# Fitting a helical minibinder to a Knr4/Smi1-like domain

A surface that mixes hydrophobic side chains, acidic groups and exposed backbone poses a chemical problem: a binder must cover the greasy parts without leaving the polar ones stripped of water and short of partners. Our example is a Knr4/Smi1-like domain-containing protein from Streptococcus, paired with a 67-residue minibinder. Every structure and change in binding described here is a computational prediction, not an observation.

Target sequence: MSQLVDKIKVVQGLYSGSPASEQEVAVAESKLQLIFPAEYKDYLKEYGVISFYGTEWNGLKGDTWTDVVATTLEARSLYENFPKEKFILEDLHFDDMLVLADSTGKVFLWHNGLEKEIHSSIASYLEECVARKDTP

Starting binder: MSFEDRLRERLRAIARESLREFRGEEAIREFRAALLAIHASSKDPATRRAIGEIHKELKAEIEEELQ

At the start, binder residues R32, L35, L36 and H39 of helix 2, with I51 and H55 of helix 3, surround target F94. Binder R32 and R49 form salt bridges with target D95 and E56, respectively, while the loop between these helices lies by target Y53.

Each variant is compared with the parent sequence, meaning the best design so far. Its edits are carried forward only if it improves on that parent.

## Helix 2 and its neighbours on helix 3

The first variant is H39->R/P45->Y. Binder H39 hydrogen-bonds to the backbone of target L92 and rests on F94, while P45, early in the binder's helix 3, grazes target E56. A note on this pair: predicted binding goes down. The variant has no reliable placement on the target. Arginine may be too long to reproduce the histidine's hydrogen bond, though either edit could be responsible.

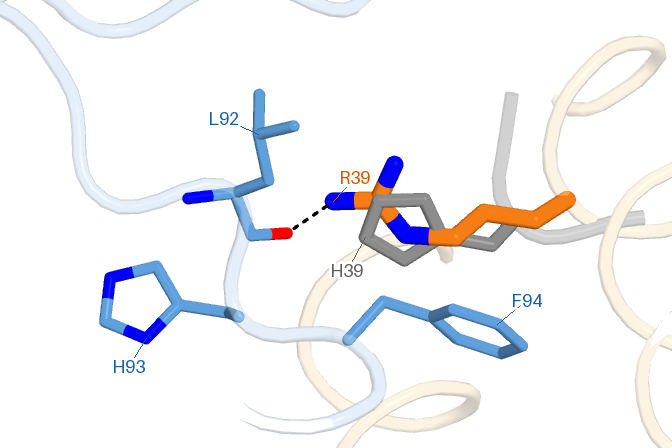
H39->R beside target L92, H93 and F94, with the old side chain gray, the new one orange and target residues blue. Dashes in these pictures mark polar contacts in a single prediction; the text counts only contacts that most of the models share.

In A40->Y/H55->Y, the alanine on helix 2 only brushes target Y53, and the histidine on helix 3 lies against target F94 and D95. Given these edits, the variant is expected to surpass the parent sequence in binding, and it becomes the new parent. Y40 reaches target R132, Y55 keeps the histidine's partners, and binder P45 settles against target E56. The larger rings plausibly cover more surface, but their contributions cannot be separated.

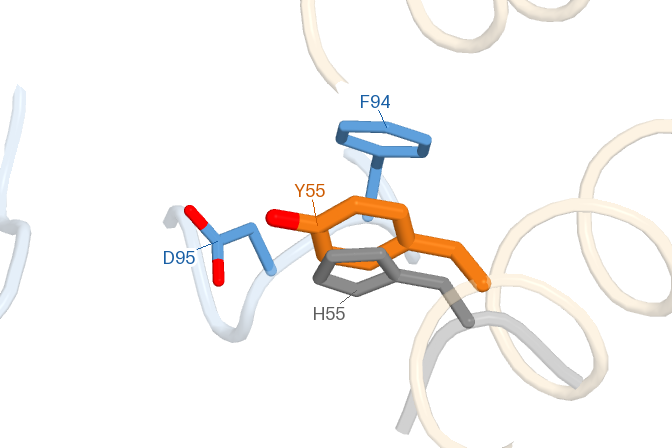
H55->Y beside target F94 and D95.

A37->H/Y40->V changes helix 2 where A37 meets target P136 and Y40 meets target R132. With these edits introduced, modelled affinity falls sharply. No dependable complex emerges. Histidine may crowd a space suited to alanine, and valine has less reach than tyrosine and less liking for a helix.

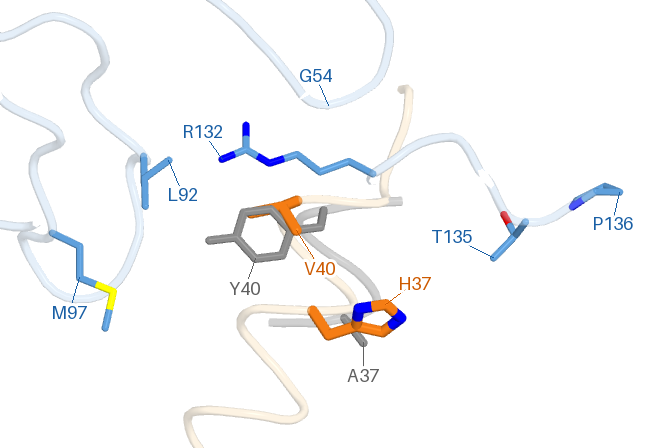
Y40->V and A37->H with target L92, R132, T135 and P136.

## The loop and the adjoining helical turns

K43->L/P45->V replaces a loop lysine lying on target Y53 and the proline against target E56. The thing to know about this pair is that it strengthens the predicted interaction, so both edits are kept. L43 now contacts target K133. V45 sits against target G54 and E56, and its backbone hydrogen-bonds to that of target Y53. Binder Y40 also gains contact with target L92. Valine has the backbone NH that proline lacks, which may help, although the leucine could contribute too.

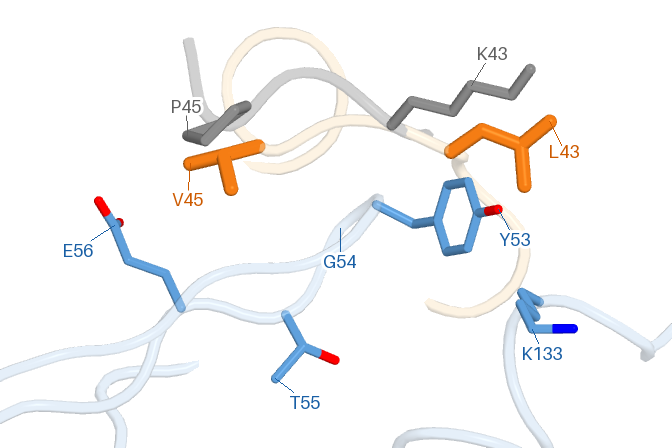
P45->V and K43->L with target Y53, G54, E56 and K133.

Next comes L43->R/R49->K. The loop leucine touches target K133, while R49 on helix 3 pairs with target E56 and both contacts and hydrogen-bonds to target H93. Evaluated for its computed effect on binding, the pair is favorable, and this variant becomes the parent sequence. R43 only skims target Y53 and G54. K49 retains the salt bridge and the contact with H93, but not the hydrogen bond. These contacts do not explain the gain.

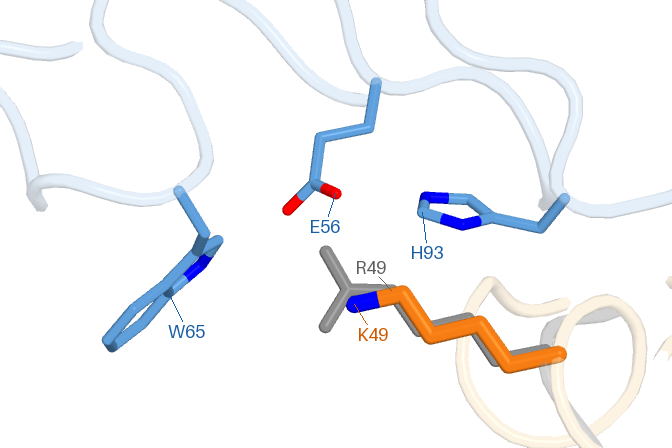
R49->K with target E56, W65 and H93.

L36->M/D44->E alters a helix 2 leucine on target F94 and a loop aspartate in faint contact with target Y53 and G54. Once these edits are made, the binder is predicted to grip far more loosely than the parent sequence. Yet M36 keeps F94 and adds target M97, E44 still brushes Y53, and binder S41 and R43 gain backbone hydrogen bonds to Y53. The contacts offer no clear cause, though ordering a flexible methionine may carry a cost.

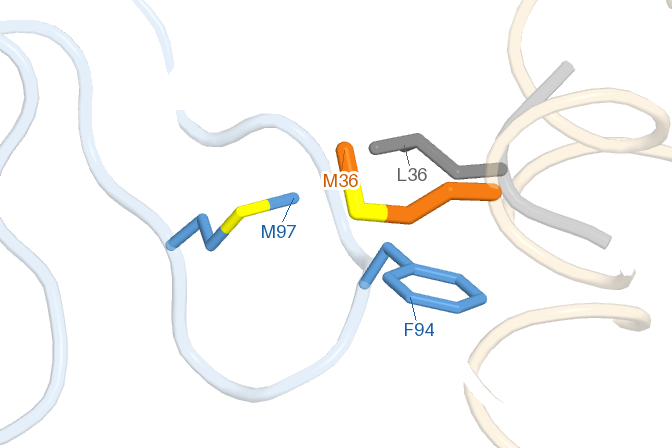
L36->M beside target F94 and M97.

D44->S/I54->A changes the same loop aspartate, at the fringe of target Y53 and G54, and a helix 3 isoleucine with no lasting target contact. A note on this variant: predicted binding stays about where it was, and the parent sequence is retained. S44 makes the same light contacts, A54 has no steady partner, and binder R43 leans onto target Y53. Both edited positions seem to tolerate a smaller side chain.

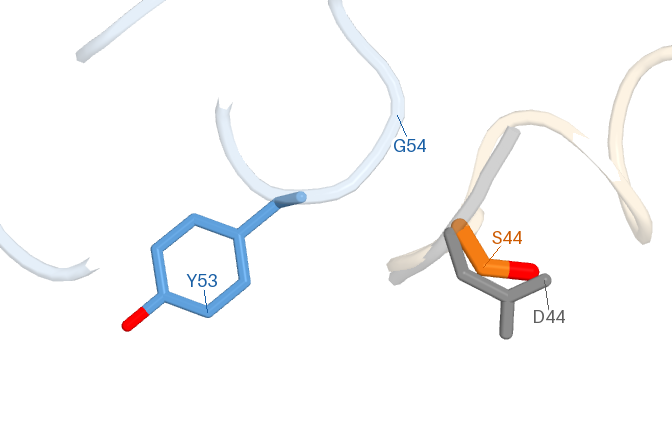
D44->S beside target Y53 and G54.

## The helical faces over target F94 and G54

R32->W/L35->F replaces helix 2 residues that touch target F94, with R32 also bridging to target D95. Given these edits, the variant is expected to fall far short of the parent sequence in binding. Its position on the target is uncertain. Tryptophan cannot supply the salt bridge, and the added rings may overfill the space around F94: an aromatic target residue does not always call for more aromatics.

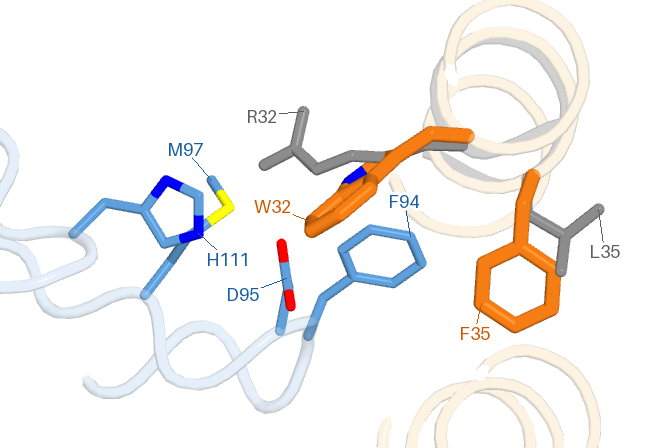
R32->W and L35->F laid onto the parent's pose, with target F94, D95, M97 and H111.

K49->R/I51->R acts on helix 3, where K49 engages target E56 and H93, and I51 contacts target F94. With this pair introduced, computed affinity drops steeply, and no trustworthy bound arrangement is found. Earlier parents accommodated arginine at 49, so suspicion falls mainly on position 51, where a charge replaces a hydrophobic contact.

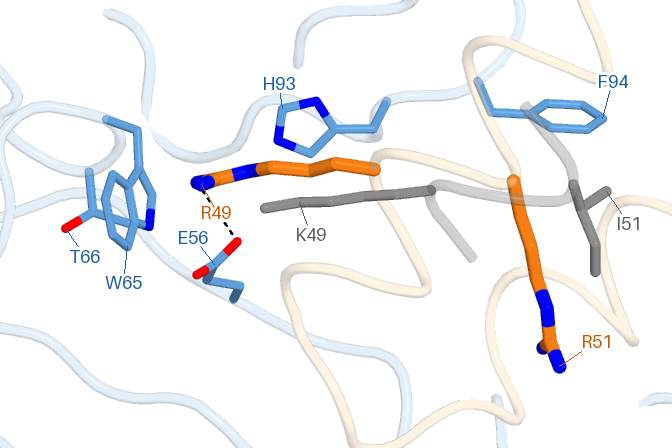
K49->R and I51->R with target E56, W65, H93 and F94.

In Y40->D/R48->L, the tyrosine lies against target L92 and R132. Binder R48, on helix 3, rests on target G54 and hydrogen-bonds to its backbone, but also sits near the like charge of R132. The thing to know here is that the modelled interaction weakens greatly. The binder cannot be placed with confidence. Losing the ring and the hydrogen-bonding side chain probably outweighs any relief from repulsion.

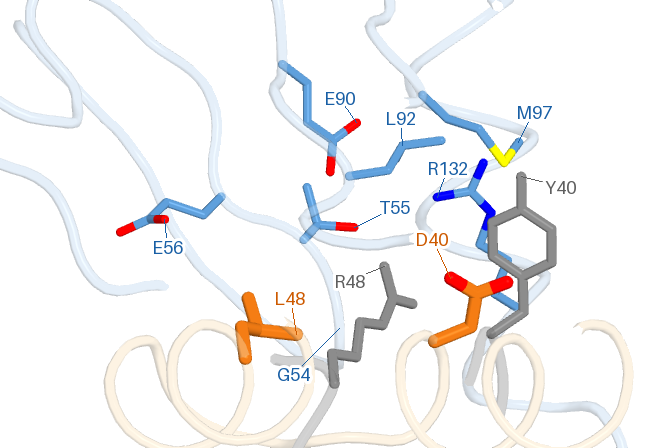
R48->L and Y40->D with target G54, E90, L92 and R132.

L35->M/G52->P replaces a helix 2 leucine on target F94 and a helix 3 glycine that just reaches target H93 and F94. Assessed for predicted binding, the pair is strongly unfavorable, and no convincing complex results. Proline within a helix removes a backbone hydrogen bond and may bend the surface presented to F94. The methionine's share is unknown.

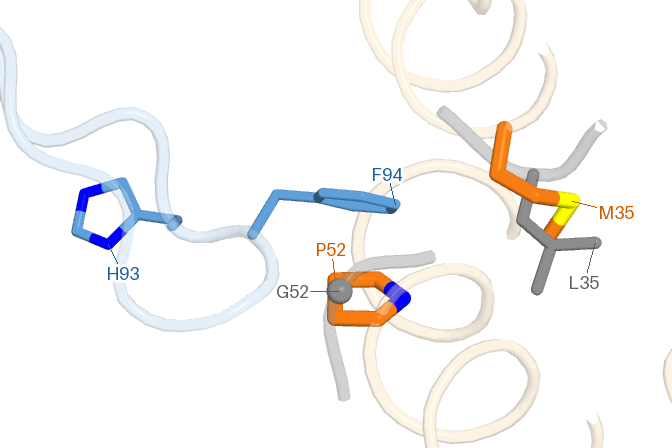
G52->P and L35->M beside target H93 and F94.

## Helix 3 and the acidic side chains opposite

V45->K/Y55->H exchanges the valine against target G54 and E56 and the tyrosine against target F94 and D95. Once both edits are made, the binder is expected to hold on much more loosely than the parent sequence. K45 forms a salt bridge with target E56, H55 keeps the tyrosine's partners, and binder K56 pairs with target D96. However, binder H39 and Y40 lose their packing against target L92, as does binder I51 against F94. New salt bridges apparently need not repay lost hydrophobic contact.

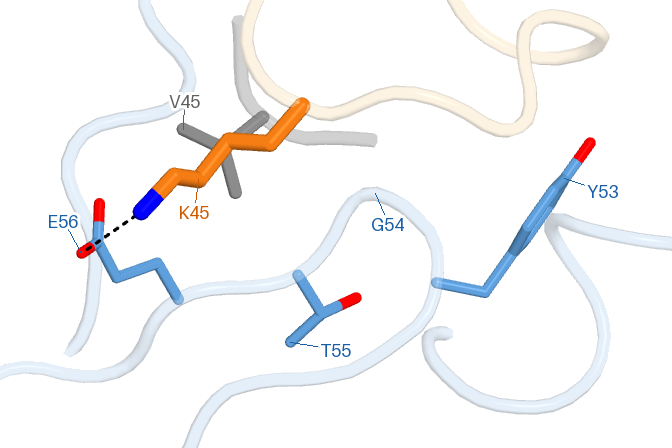
V45->K with target Y53, G54, T55 and E56.

V45->I/K49->Q again replaces the valine on target G54 and E56, now with the lysine that bridges to E56 and touches H93. With these edits in place, predicted affinity falls a long way. I45 contacts only E56, and Q49 only H93. Binder R48 loses its hydrogen bond to target G54 and binder Y40 leaves target L92, although binder K56 pairs with target D96. The missing charge, the extra bulk or both may shift the helix.

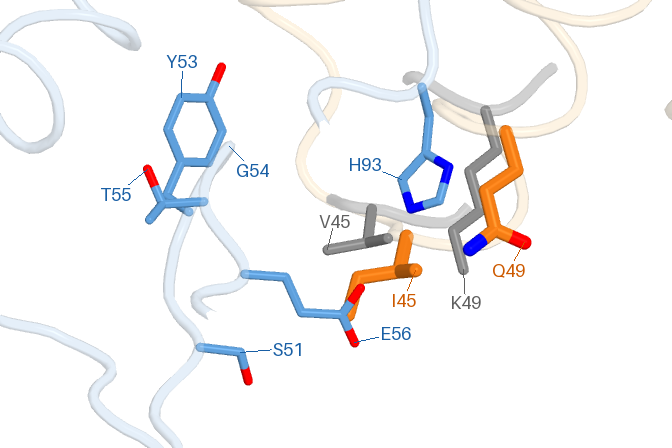
V45->I and K49->Q with target Y53, G54, E56 and H93.

## The cluster around target F94 and its rim

In L36->M/G52->S, the leucine rests on target F94 and the glycine lightly meets target H93 and F94. A note on these edits: computed binding goes down markedly, leaving no reliable structure to inspect. Serine may crowd the close approach of helix 3. Both variants containing M36 have now fared badly, which casts doubt on methionine without isolating it.

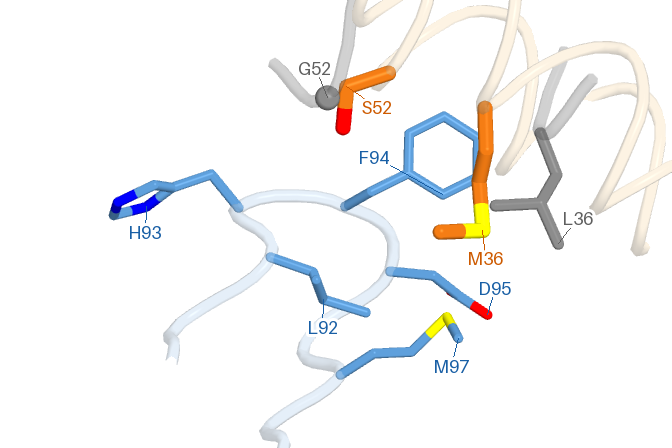
L36->M and G52->S with target H93, F94 and M97.

L35->F/S41->Q changes helix 2 where L35 touches target F94 and S41 touches target T135. Given this pair, the variant is expected to fall short of the parent sequence in binding. F35 still meets F94 and binder L36 gains target M97, but Q41 only grazes target T135 and P136. A ring can thus be accommodated at 35 in the model, and the loss may reflect a poorer fit there or at the rim.

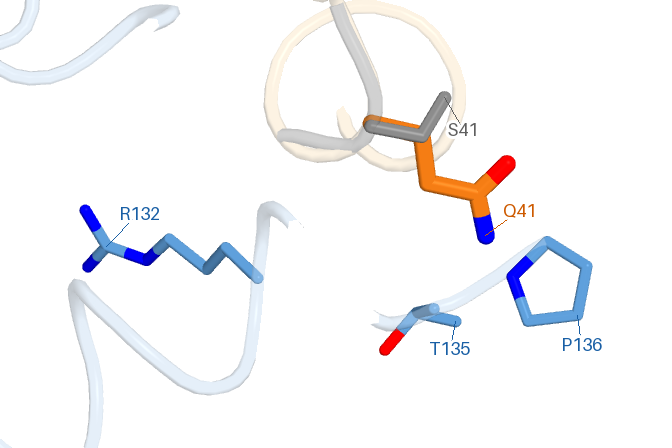
S41->Q with target R132, T135 and P136.

L36->V/Y55->I replaces residues that approach target F94 from different helices, with Y55 also touching target D95. The thing to know about this variant is that its predicted interaction is far weaker. No binding geometry is well supported. Both new side chains are shorter and branch near the backbone, so they may fail to reach around F94.

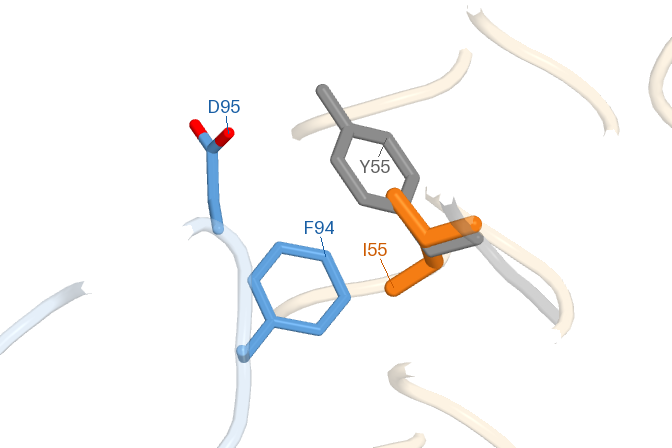
Y55->I laid onto the parent's pose, beside target F94 and D95.

R32->K/D44->K alters the arginine that contacts target F94 and pairs with D95, along with the loop aspartate skimming target Y53 and G54. Judged on modelled binding, the pair is strongly unfavorable. K32 preserves the arginine's interactions and K44 has no steady partner, while binder H39 and Y40 lose their packing against target L92. Keeping the salt bridge is not enough here, perhaps because arginine's shape matters or because reversing the loop charge disturbs the start of helix 3.

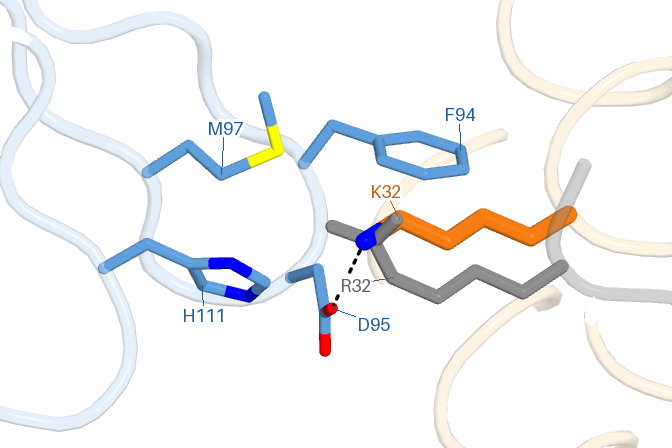
R32->K with target F94, D95, M97 and H111.

L36->R/Y40->R replaces the helix 2 leucine on target F94 and the tyrosine on target L92 and R132. Once these edits are made, the predicted grip is far looser than that of the parent sequence. R36 contacts target F94 and M97, while R40 gives up the tyrosine's partners for target P136. Likely costs are placing a charge among hydrophobic groups and bringing another near target R132.

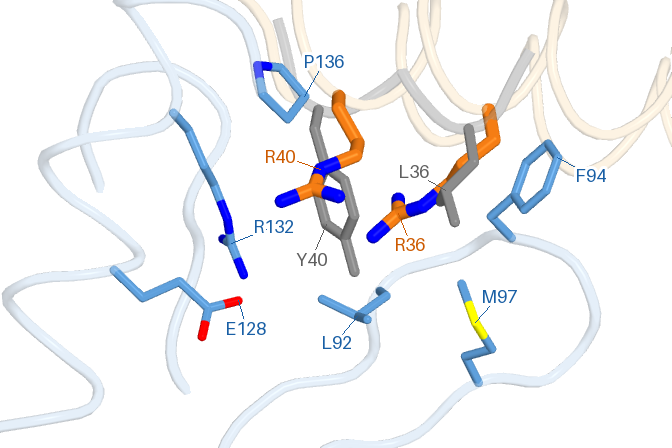
Y40->R and L36->R with target L92, F94, M97, R132 and P136.

## The interface as a whole

The best design carries A40->Y/K43->R/P45->V/R49->K/H55->Y. It is predicted to bind far better than the starting binder, and its interface is modelled with confidence.

Final binder: MSFEDRLRERLRAIARESLREFRGEEAIREFRAALLAIHYSSRDVATRKAIGEIYKELKAEIEEELQ

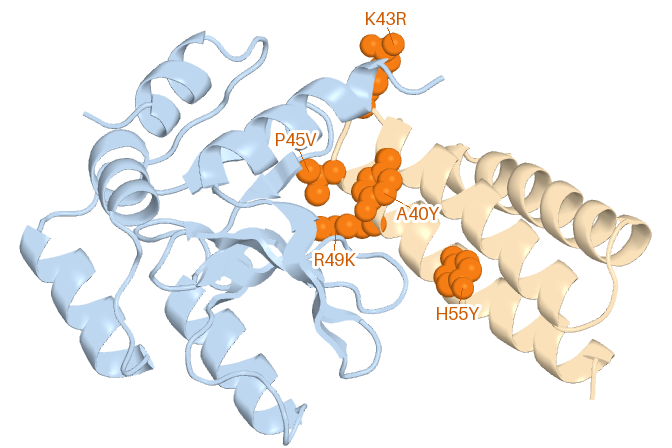
The final complex, with the target pale blue, the binder pale orange and side chains that differ from the start as orange spheres.

The predictions favor a close-fitting collar around target F94: leucines at binder positions 35 and 36, isoleucine at 51 and tyrosine at 55. Beside it, they favor a tyrosine at 40 spanning target L92 and R132, a small serine at 41 against target T135, and a compact valine at 45 against target G54 and E56. Because edits came in pairs, each single-position preference is an inference.

Around this collar, the favored design matches the target's polar groups. Binder H39 and R48 hydrogen-bond to the backbone of target L92 and G54, respectively. Binder R32 and K59 pair with target D95, and binder K49 with target E56. Binder positions 44 and 54 make little contact and appear to accept smaller residues.

The predictions argue against charge at binder positions 36, 40 and 51, against shortening the side chains at 36, 40 and 55, and against added bulk at 37 or 52, especially a proline within helix 3. They favor preserving the packing on target F94 and L92 over trading it for additional salt bridges.